Editing a nanobody against a DUF4376 domain-containing protein

The target is a DUF4376 domain-containing protein: MKQYFKIENGQKVFAGRRIVIGDMQVINPTHEQYLEAGYEEYVSPDPTPEELLERAISSKIARINSHDTSDAVNSFMLGGKSVWLSKADRVGLINSVNIEKQAGKEETTLWFDGIKYTLPVSEALLRLNELELYALKCYNVTQQHIAAVKALQTVEEVKEYDHTTGYPERLVFYI

The starting nanobody, numbered sequentially along its chain: QVQLQESGGGLVQPGGSLRLSCAASGTNVRNNNMGWYRQAPGKERELVASIMTPGIIGYAESVEGRFTISRDNVKNTLYLQMNSLKPEDTAMYYCRDITTNSWGQGTQVTVSS

Predicted complex (target, then binder):
């Protein structure tokens, strides 16, 4: 929607969809009718090179964060299926299984993608800890990409930056 | 070469039982991760039960408490004991050696009045 304004007391005052031309009110004026009433079309300034760079960096960081949570990075294979667990779920499971261990339990039950797994507490903790170490490596790669992108000096460099490199291979449990 | 041959399927009334067998050759059911999968008409193949090294047993929620996976290392055979069968258990059942990604040909289970 195009905007129109007048300068009044040194300030832009924007027109609504109802203006006055002579003795008449005009509803939903045309471009020419706004001009006839003394309004000017508002044209937004072109972005500066610095503003374009900041927009490009912000867009690339959003893509980095999206990749970080994708199945390509922060998932694992369990029995031939891809499984994804949030940080909250992984931390909660580790805490709960550690409490079971302290209570003297030998086995735990874990649910993944509608499957109930029963396994030794020691095995569950081993695998959950491996997941956390893997996730830490992914986090560090993601932060390195973000820092590298923020240091780039041109929009072209940002667009050409490959943020998908350097990640560890996904963990595969129980082939 | 791994070969898996299922047997024990058939027609059974609701509430009935069946025991599926999967005779394996070219692999050891003792040492490998093994599973039973099923595919109903128009649906994706889904895991029903798994037995994985070291002693990890998994069941789909829909069959938990009704089905039991086991193996006989002497006969090199994987089993699925299916109790309290329901019409929704009707499917082609497949044995899988998960470690080698080998599949059997399947055995049909039909639960119907």

All structures and binding outcomes here are computed predictions, not laboratory measurements.

Does I57→T, in the binder's CDR2, reduce its predicted affinity for the target? The starting design has no reliable pose, so I57 has no known partner.

Result: Yes, predicted affinity decreases. Threonine is smaller and more polar than isoleucine, but this candidate has no reliable pose either, so contacts cannot explain the drop.

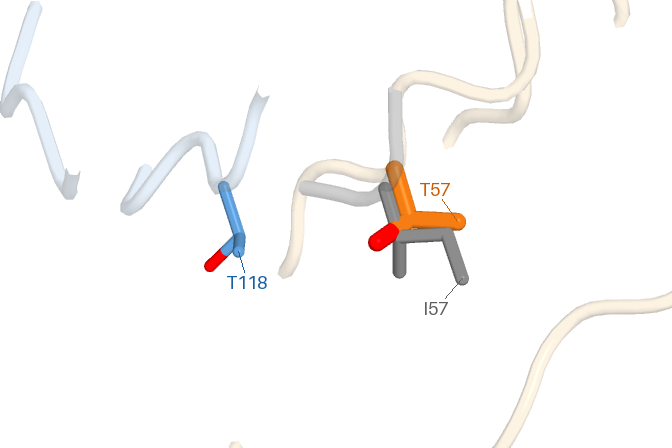
Close-up of I57→T with target T118, showing the old side chain in gray, the new one in orange and the target in blue. Dashes in these pictures mark polar contacts in a single prediction; the description keeps to bonds found in a majority of the models.

Were the binder to carry N33→L/I57→T/I98→M/T99→V, how would it fare against the starting design? These edits span all three CDRs, at positions with no established contacts.

Result: It is predicted to do worse. Positions 33 and 99 become more hydrophobic, yet the binder's placement stays uncertain, and no single edit can be blamed.

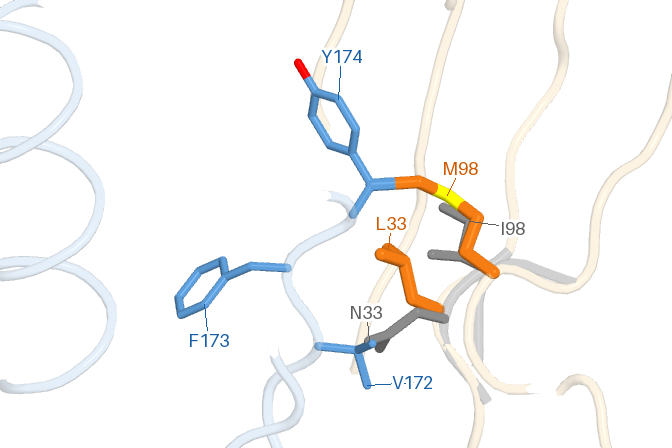
Overlay of N33→L and I98→M with target V172, F173 and Y174.

What effect does I56→L have on predicted affinity? What this CDR2 isoleucine touches in the starting design is unknown.

Result: Predicted affinity decreases. Leucine keeps the size and hydrophobicity but branches farther from the backbone. Without a dependable pose, it is unclear whether that is the cause.

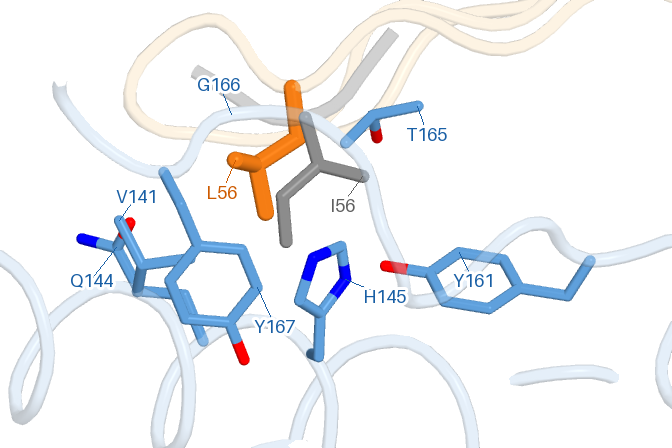
Overlay of I56→L with target residues including V141, Q144, H145 and Y167.

Does Y59→F weaken predicted binding? The edit removes the hydroxyl from a CDR2 tyrosine that has no assigned partner.

Result: Yes, modelled binding weakens. The complex remains poorly defined, so the loss cannot be traced to a hydrogen bond with the target.

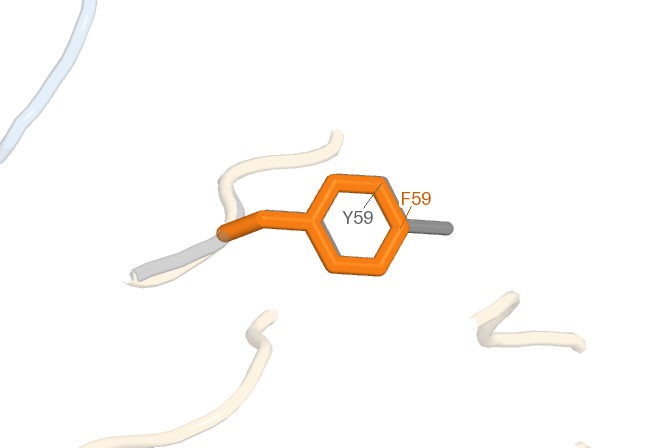
Overlay of Y59→F, with no target residue near enough to draw.

How would a binder carrying G58→E/I98→G compare with the starting design? One edit replaces a CDR2 glycine with an acid, and the other strips a side chain from CDR3. Neither old residue has known contacts.

Result: It is expected to fare worse. No trustworthy pose emerges, and the effects of the edits cannot be separated.

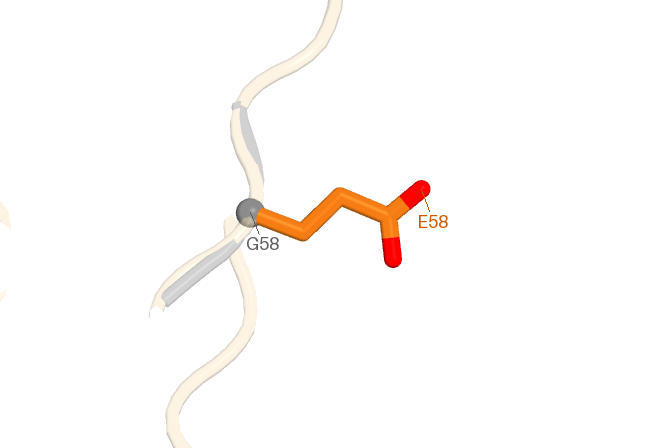
Overlay of G58→E, with no target residue within drawing range.

What does S50→R do to predicted affinity? A small CDR2 serine with no established partner gives way to a long, positively charged side chain.

Result: Computed affinity falls. The binder still finds no settled position, which leaves open whether bulk or charge is responsible.

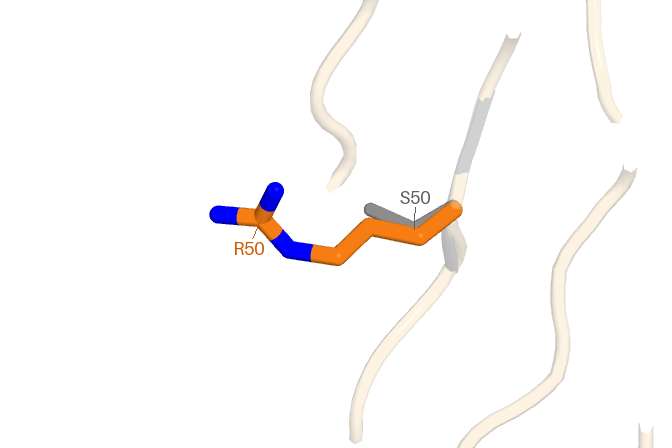
Overlay of S50→R, with no target residue close enough to show.

Does M52→V/I56→A reduce predicted affinity? Both edits shorten hydrophobic CDR2 side chains whose partners are undetermined.

Result: Yes, predicted affinity drops. Smaller side chains offer less surface to bury, but the pose is too uncertain to support that explanation.

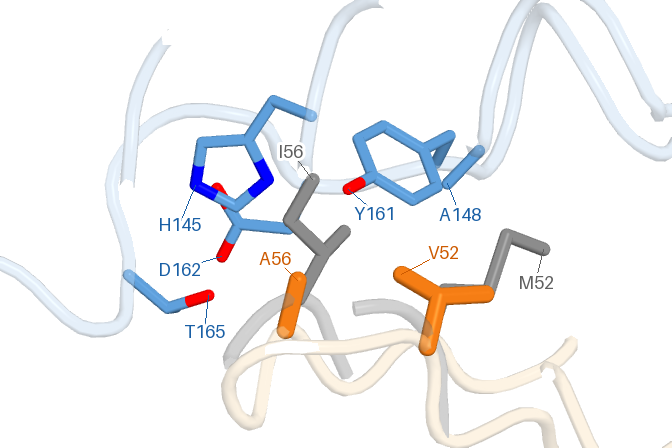
Overlay of M52→V/I56→A with target H145, A148, Y161, D162 and T165.

Were the binder to carry G58→D alone, how would it fare against the starting design? This puts a short acidic side chain on a CDR2 glycine with no defined contacts.

Result: It is predicted to fare worse, again without a credible pose. Both acids tried here appear in poorer candidates, though only aspartate is tested alone.

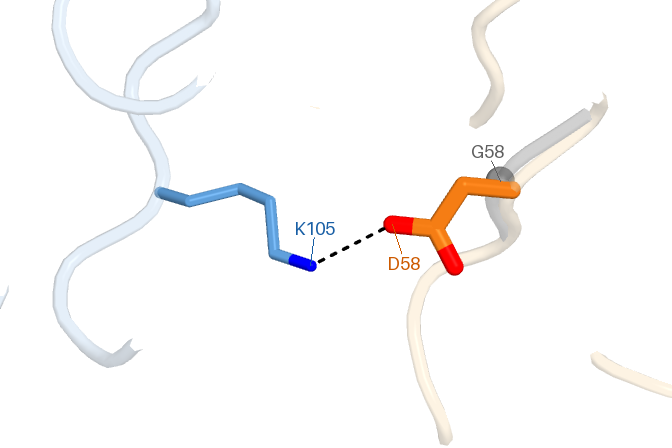
Overlay of G58→D with target K105.

What is the effect of I98→F on predicted affinity? An aromatic ring replaces a CDR3 isoleucine that has no known partner.

Result: Predicted affinity increases greatly, and this becomes the best design so far. The binder now has a defined pose, with F98 resting against G79 in a target loop. Glycine leaves its backbone exposed, and a flat ring may cover that surface better than a branched side chain can. This single edit appears to anchor the complex.

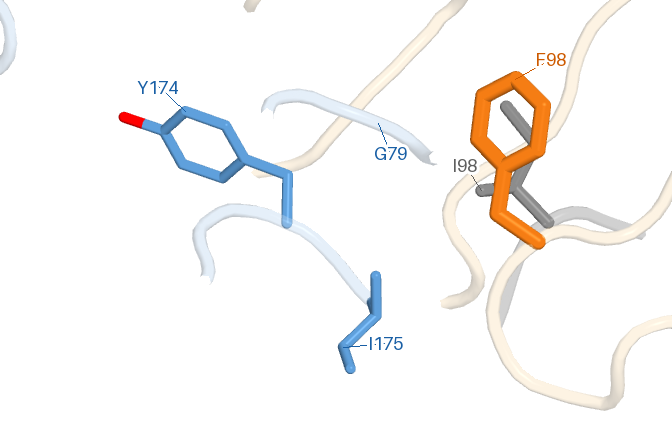
Close-up of I98→F with target G79, Y174 and I175.

Does I57→L lower the predicted affinity of the best design so far, which carries F98? Binder I57 forms a backbone-to-backbone hydrogen bond with T118, on a target strand.

Result: No, predicted affinity holds about steady, and I57 is kept. L57 makes the same hydrogen bond. The bond uses main-chain atoms, which probably explains why a similar hydrophobic side chain changes little.

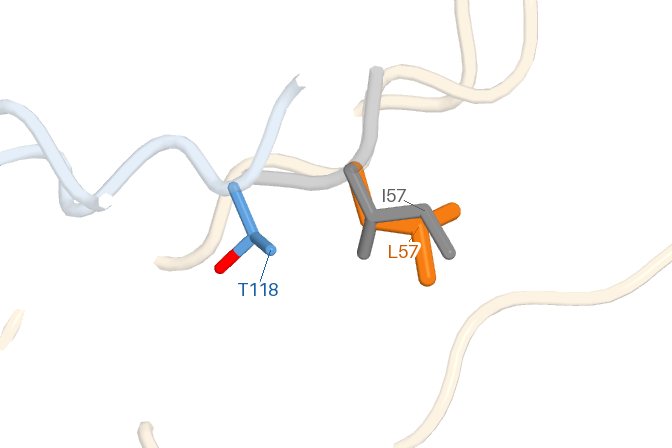
Close-up of I57→L with target T118.

How would P54→Y/I56→H/I57→Y/T99→V fare against the best design so far? In CDR2, P54 leans on E123 in a target helix, I56 nestles against target L119 and Y174, and I57 bonds to the T118 backbone. In CDR3, T99 lies against target I175.

Result: It is predicted to do far worse, and the defined pose is lost. Aromatic rings may crowd this stretch of CDR2, histidine may be too polar for the L119 and Y174 patch, and removing proline may loosen the loop. None of these possibilities is tested separately.

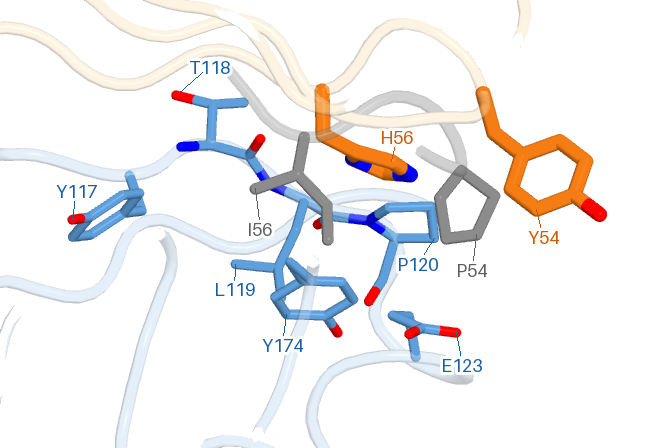
Overlay of P54→Y and I56→H with target residues including L119, P120, E123 and Y174.

What effect does S50→E/G58→I have on predicted affinity? In the best design so far, binder S50 just grazes target Y117, while G58 lightly brushes target I115, K116 and Y117.

Result: Predicted affinity falls sharply, and the binder can no longer be placed reliably. A light contact need not mean spare room. These small residues may let CDR2 lie close to the target strand, where larger ones would push it away, though either edit could account for the loss.

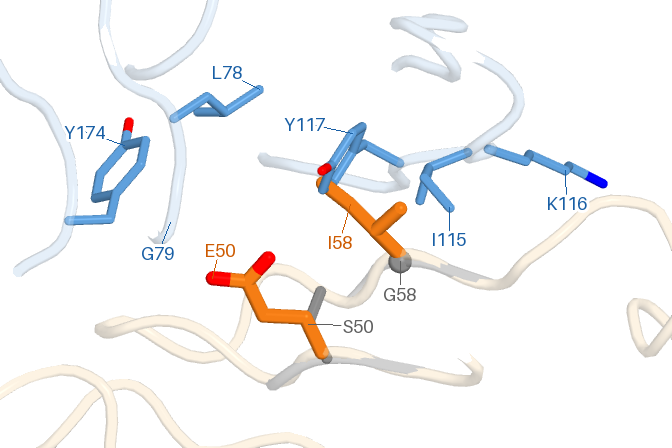
Overlay of S50→E/G58→I with target residues including I115, K116, Y117 and Y174.

Does M52→F/Y59→I reduce predicted affinity relative to the best design so far? In CDR2, M52 sits against target Y117 and Y174, and Y59 shares a main-chain hydrogen bond with target K116.

Result: No, predicted affinity increases, and both edits join F98 in the best design so far. F52 keeps Y174 and trades Y117 for G79, while I59 preserves the bond to K116. Elsewhere, binder T99 loses its contact with I175. A second ring against G79 is a plausible source of the gain, but I59 may contribute too.

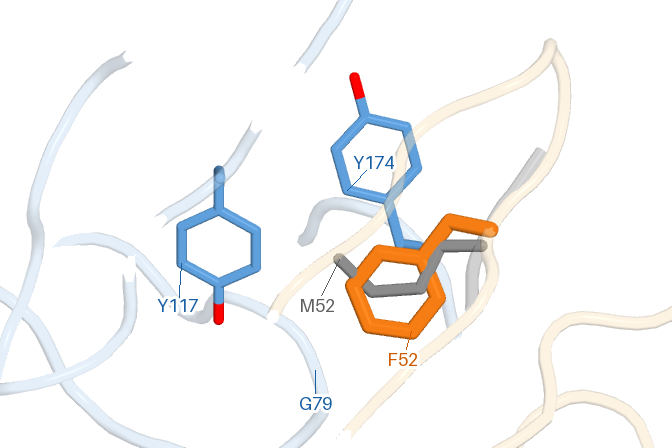
Close-up of M52→F with target G79, Y117 and Y174.

Were the binder to carry P54→K/G58→V, how would it fare against the best design so far? Binder P54 rests on target E123, and G58 skims target I115, K116 and Y117.

Result: It is expected to fare far worse, with no dependable pose. Lysine could in principle pair with E123, but no such benefit is evident. Losing proline's rigidity or crowding the strand with valine could explain the outcome. Every candidate that replaces either residue is predicted to be poorer, whatever the replacement.

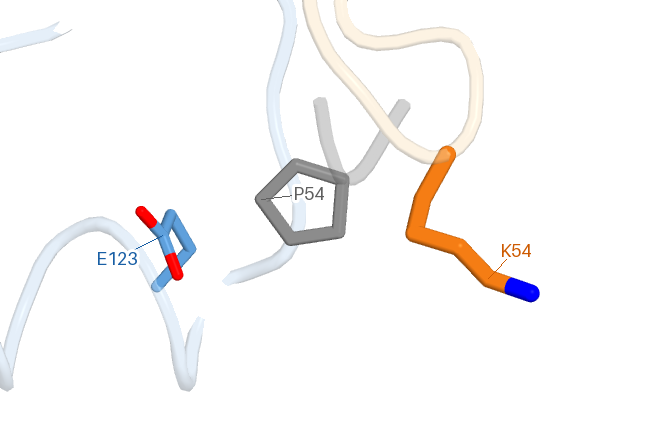
Overlay of P54→K with target E123.

What does N28→T/T53→N/G55→R/I56→V do to the predicted affinity of the best design so far? N28, in CDR1, has no lasting target contact. In CDR2, T53 grazes target Y174, G55 brushes T118, L119 and P120, and I56 presses against L119, E123 and Y174.

Result: Predicted affinity increases, and these edits are kept. R55 forms a salt bridge with target E107 and lies against P120. V56 gives up E123 but retains L119 and Y174, N53 lightly touches E123 and Y174, and T28 still has no steady partner. The arginine is the likeliest contributor, since it offers both an opposite charge and a long stem for packing, but no candidate isolates it.

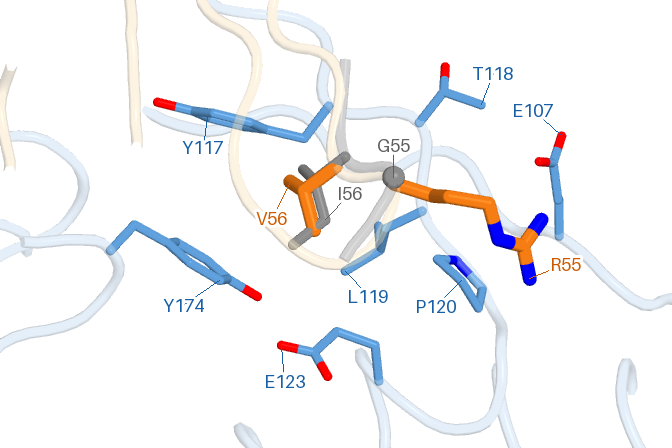
Close-up of G55→R and I56→V with target residues including E107, L119, P120 and Y174.

The best design overall carries N28→T/M52→F/T53→N/G55→R/I56→V/Y59→I/I98→F and is predicted to bind far better than the start, with moderate confidence in its interface: QVQLQESGGGLVQPGGSLRLSCAASGTTVRNNNMGWYRQAPGKERELVASIFNPRVIGIAESVEGRFTISRDNVKNTLYLQMNSLKPEDTAMYYCRDFTTNSWGQGTQVTVSS

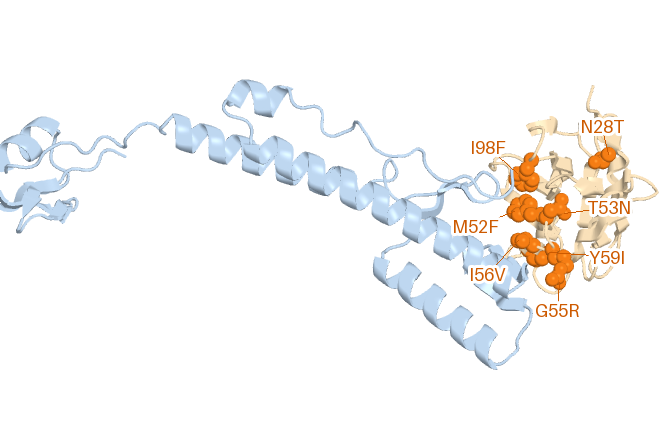
The whole final complex, with the target in pale blue, the binder in pale orange and the side chains that differ from the start as orange spheres.

For this target, the predictions favor aromatic rings against G79. F98 has the clearest support, and F52, which also reaches target Y174, arrived with another edit. They also favor a compact hydrophobic residue at binder position 56, against L119 and Y174, and probably arginine at 55, opposite E107. Binder positions 57 and 59 hold target T118 and K116 through the backbone, as paired strands do. Isoleucine and leucine serve about equally at 57, and isoleucine fits at 59.

Unedited binder residues complete the modelled interface. N33 meets target Y174, P54 meets E123, and T99 is back against I175. From the framework, L47 contacts target I115, E61 lies against W111 and forms a backbone hydrogen bond with G114, and E64 makes a salt bridge with K116.

The predictions favor keeping glycine at 58, a small residue at 50 and proline at 54, and avoiding added bulk or polarity at 56 and 57. These cautions rest largely on combined edits or uncertain poses, so they are less secure than the preference for phenylalanine at 98.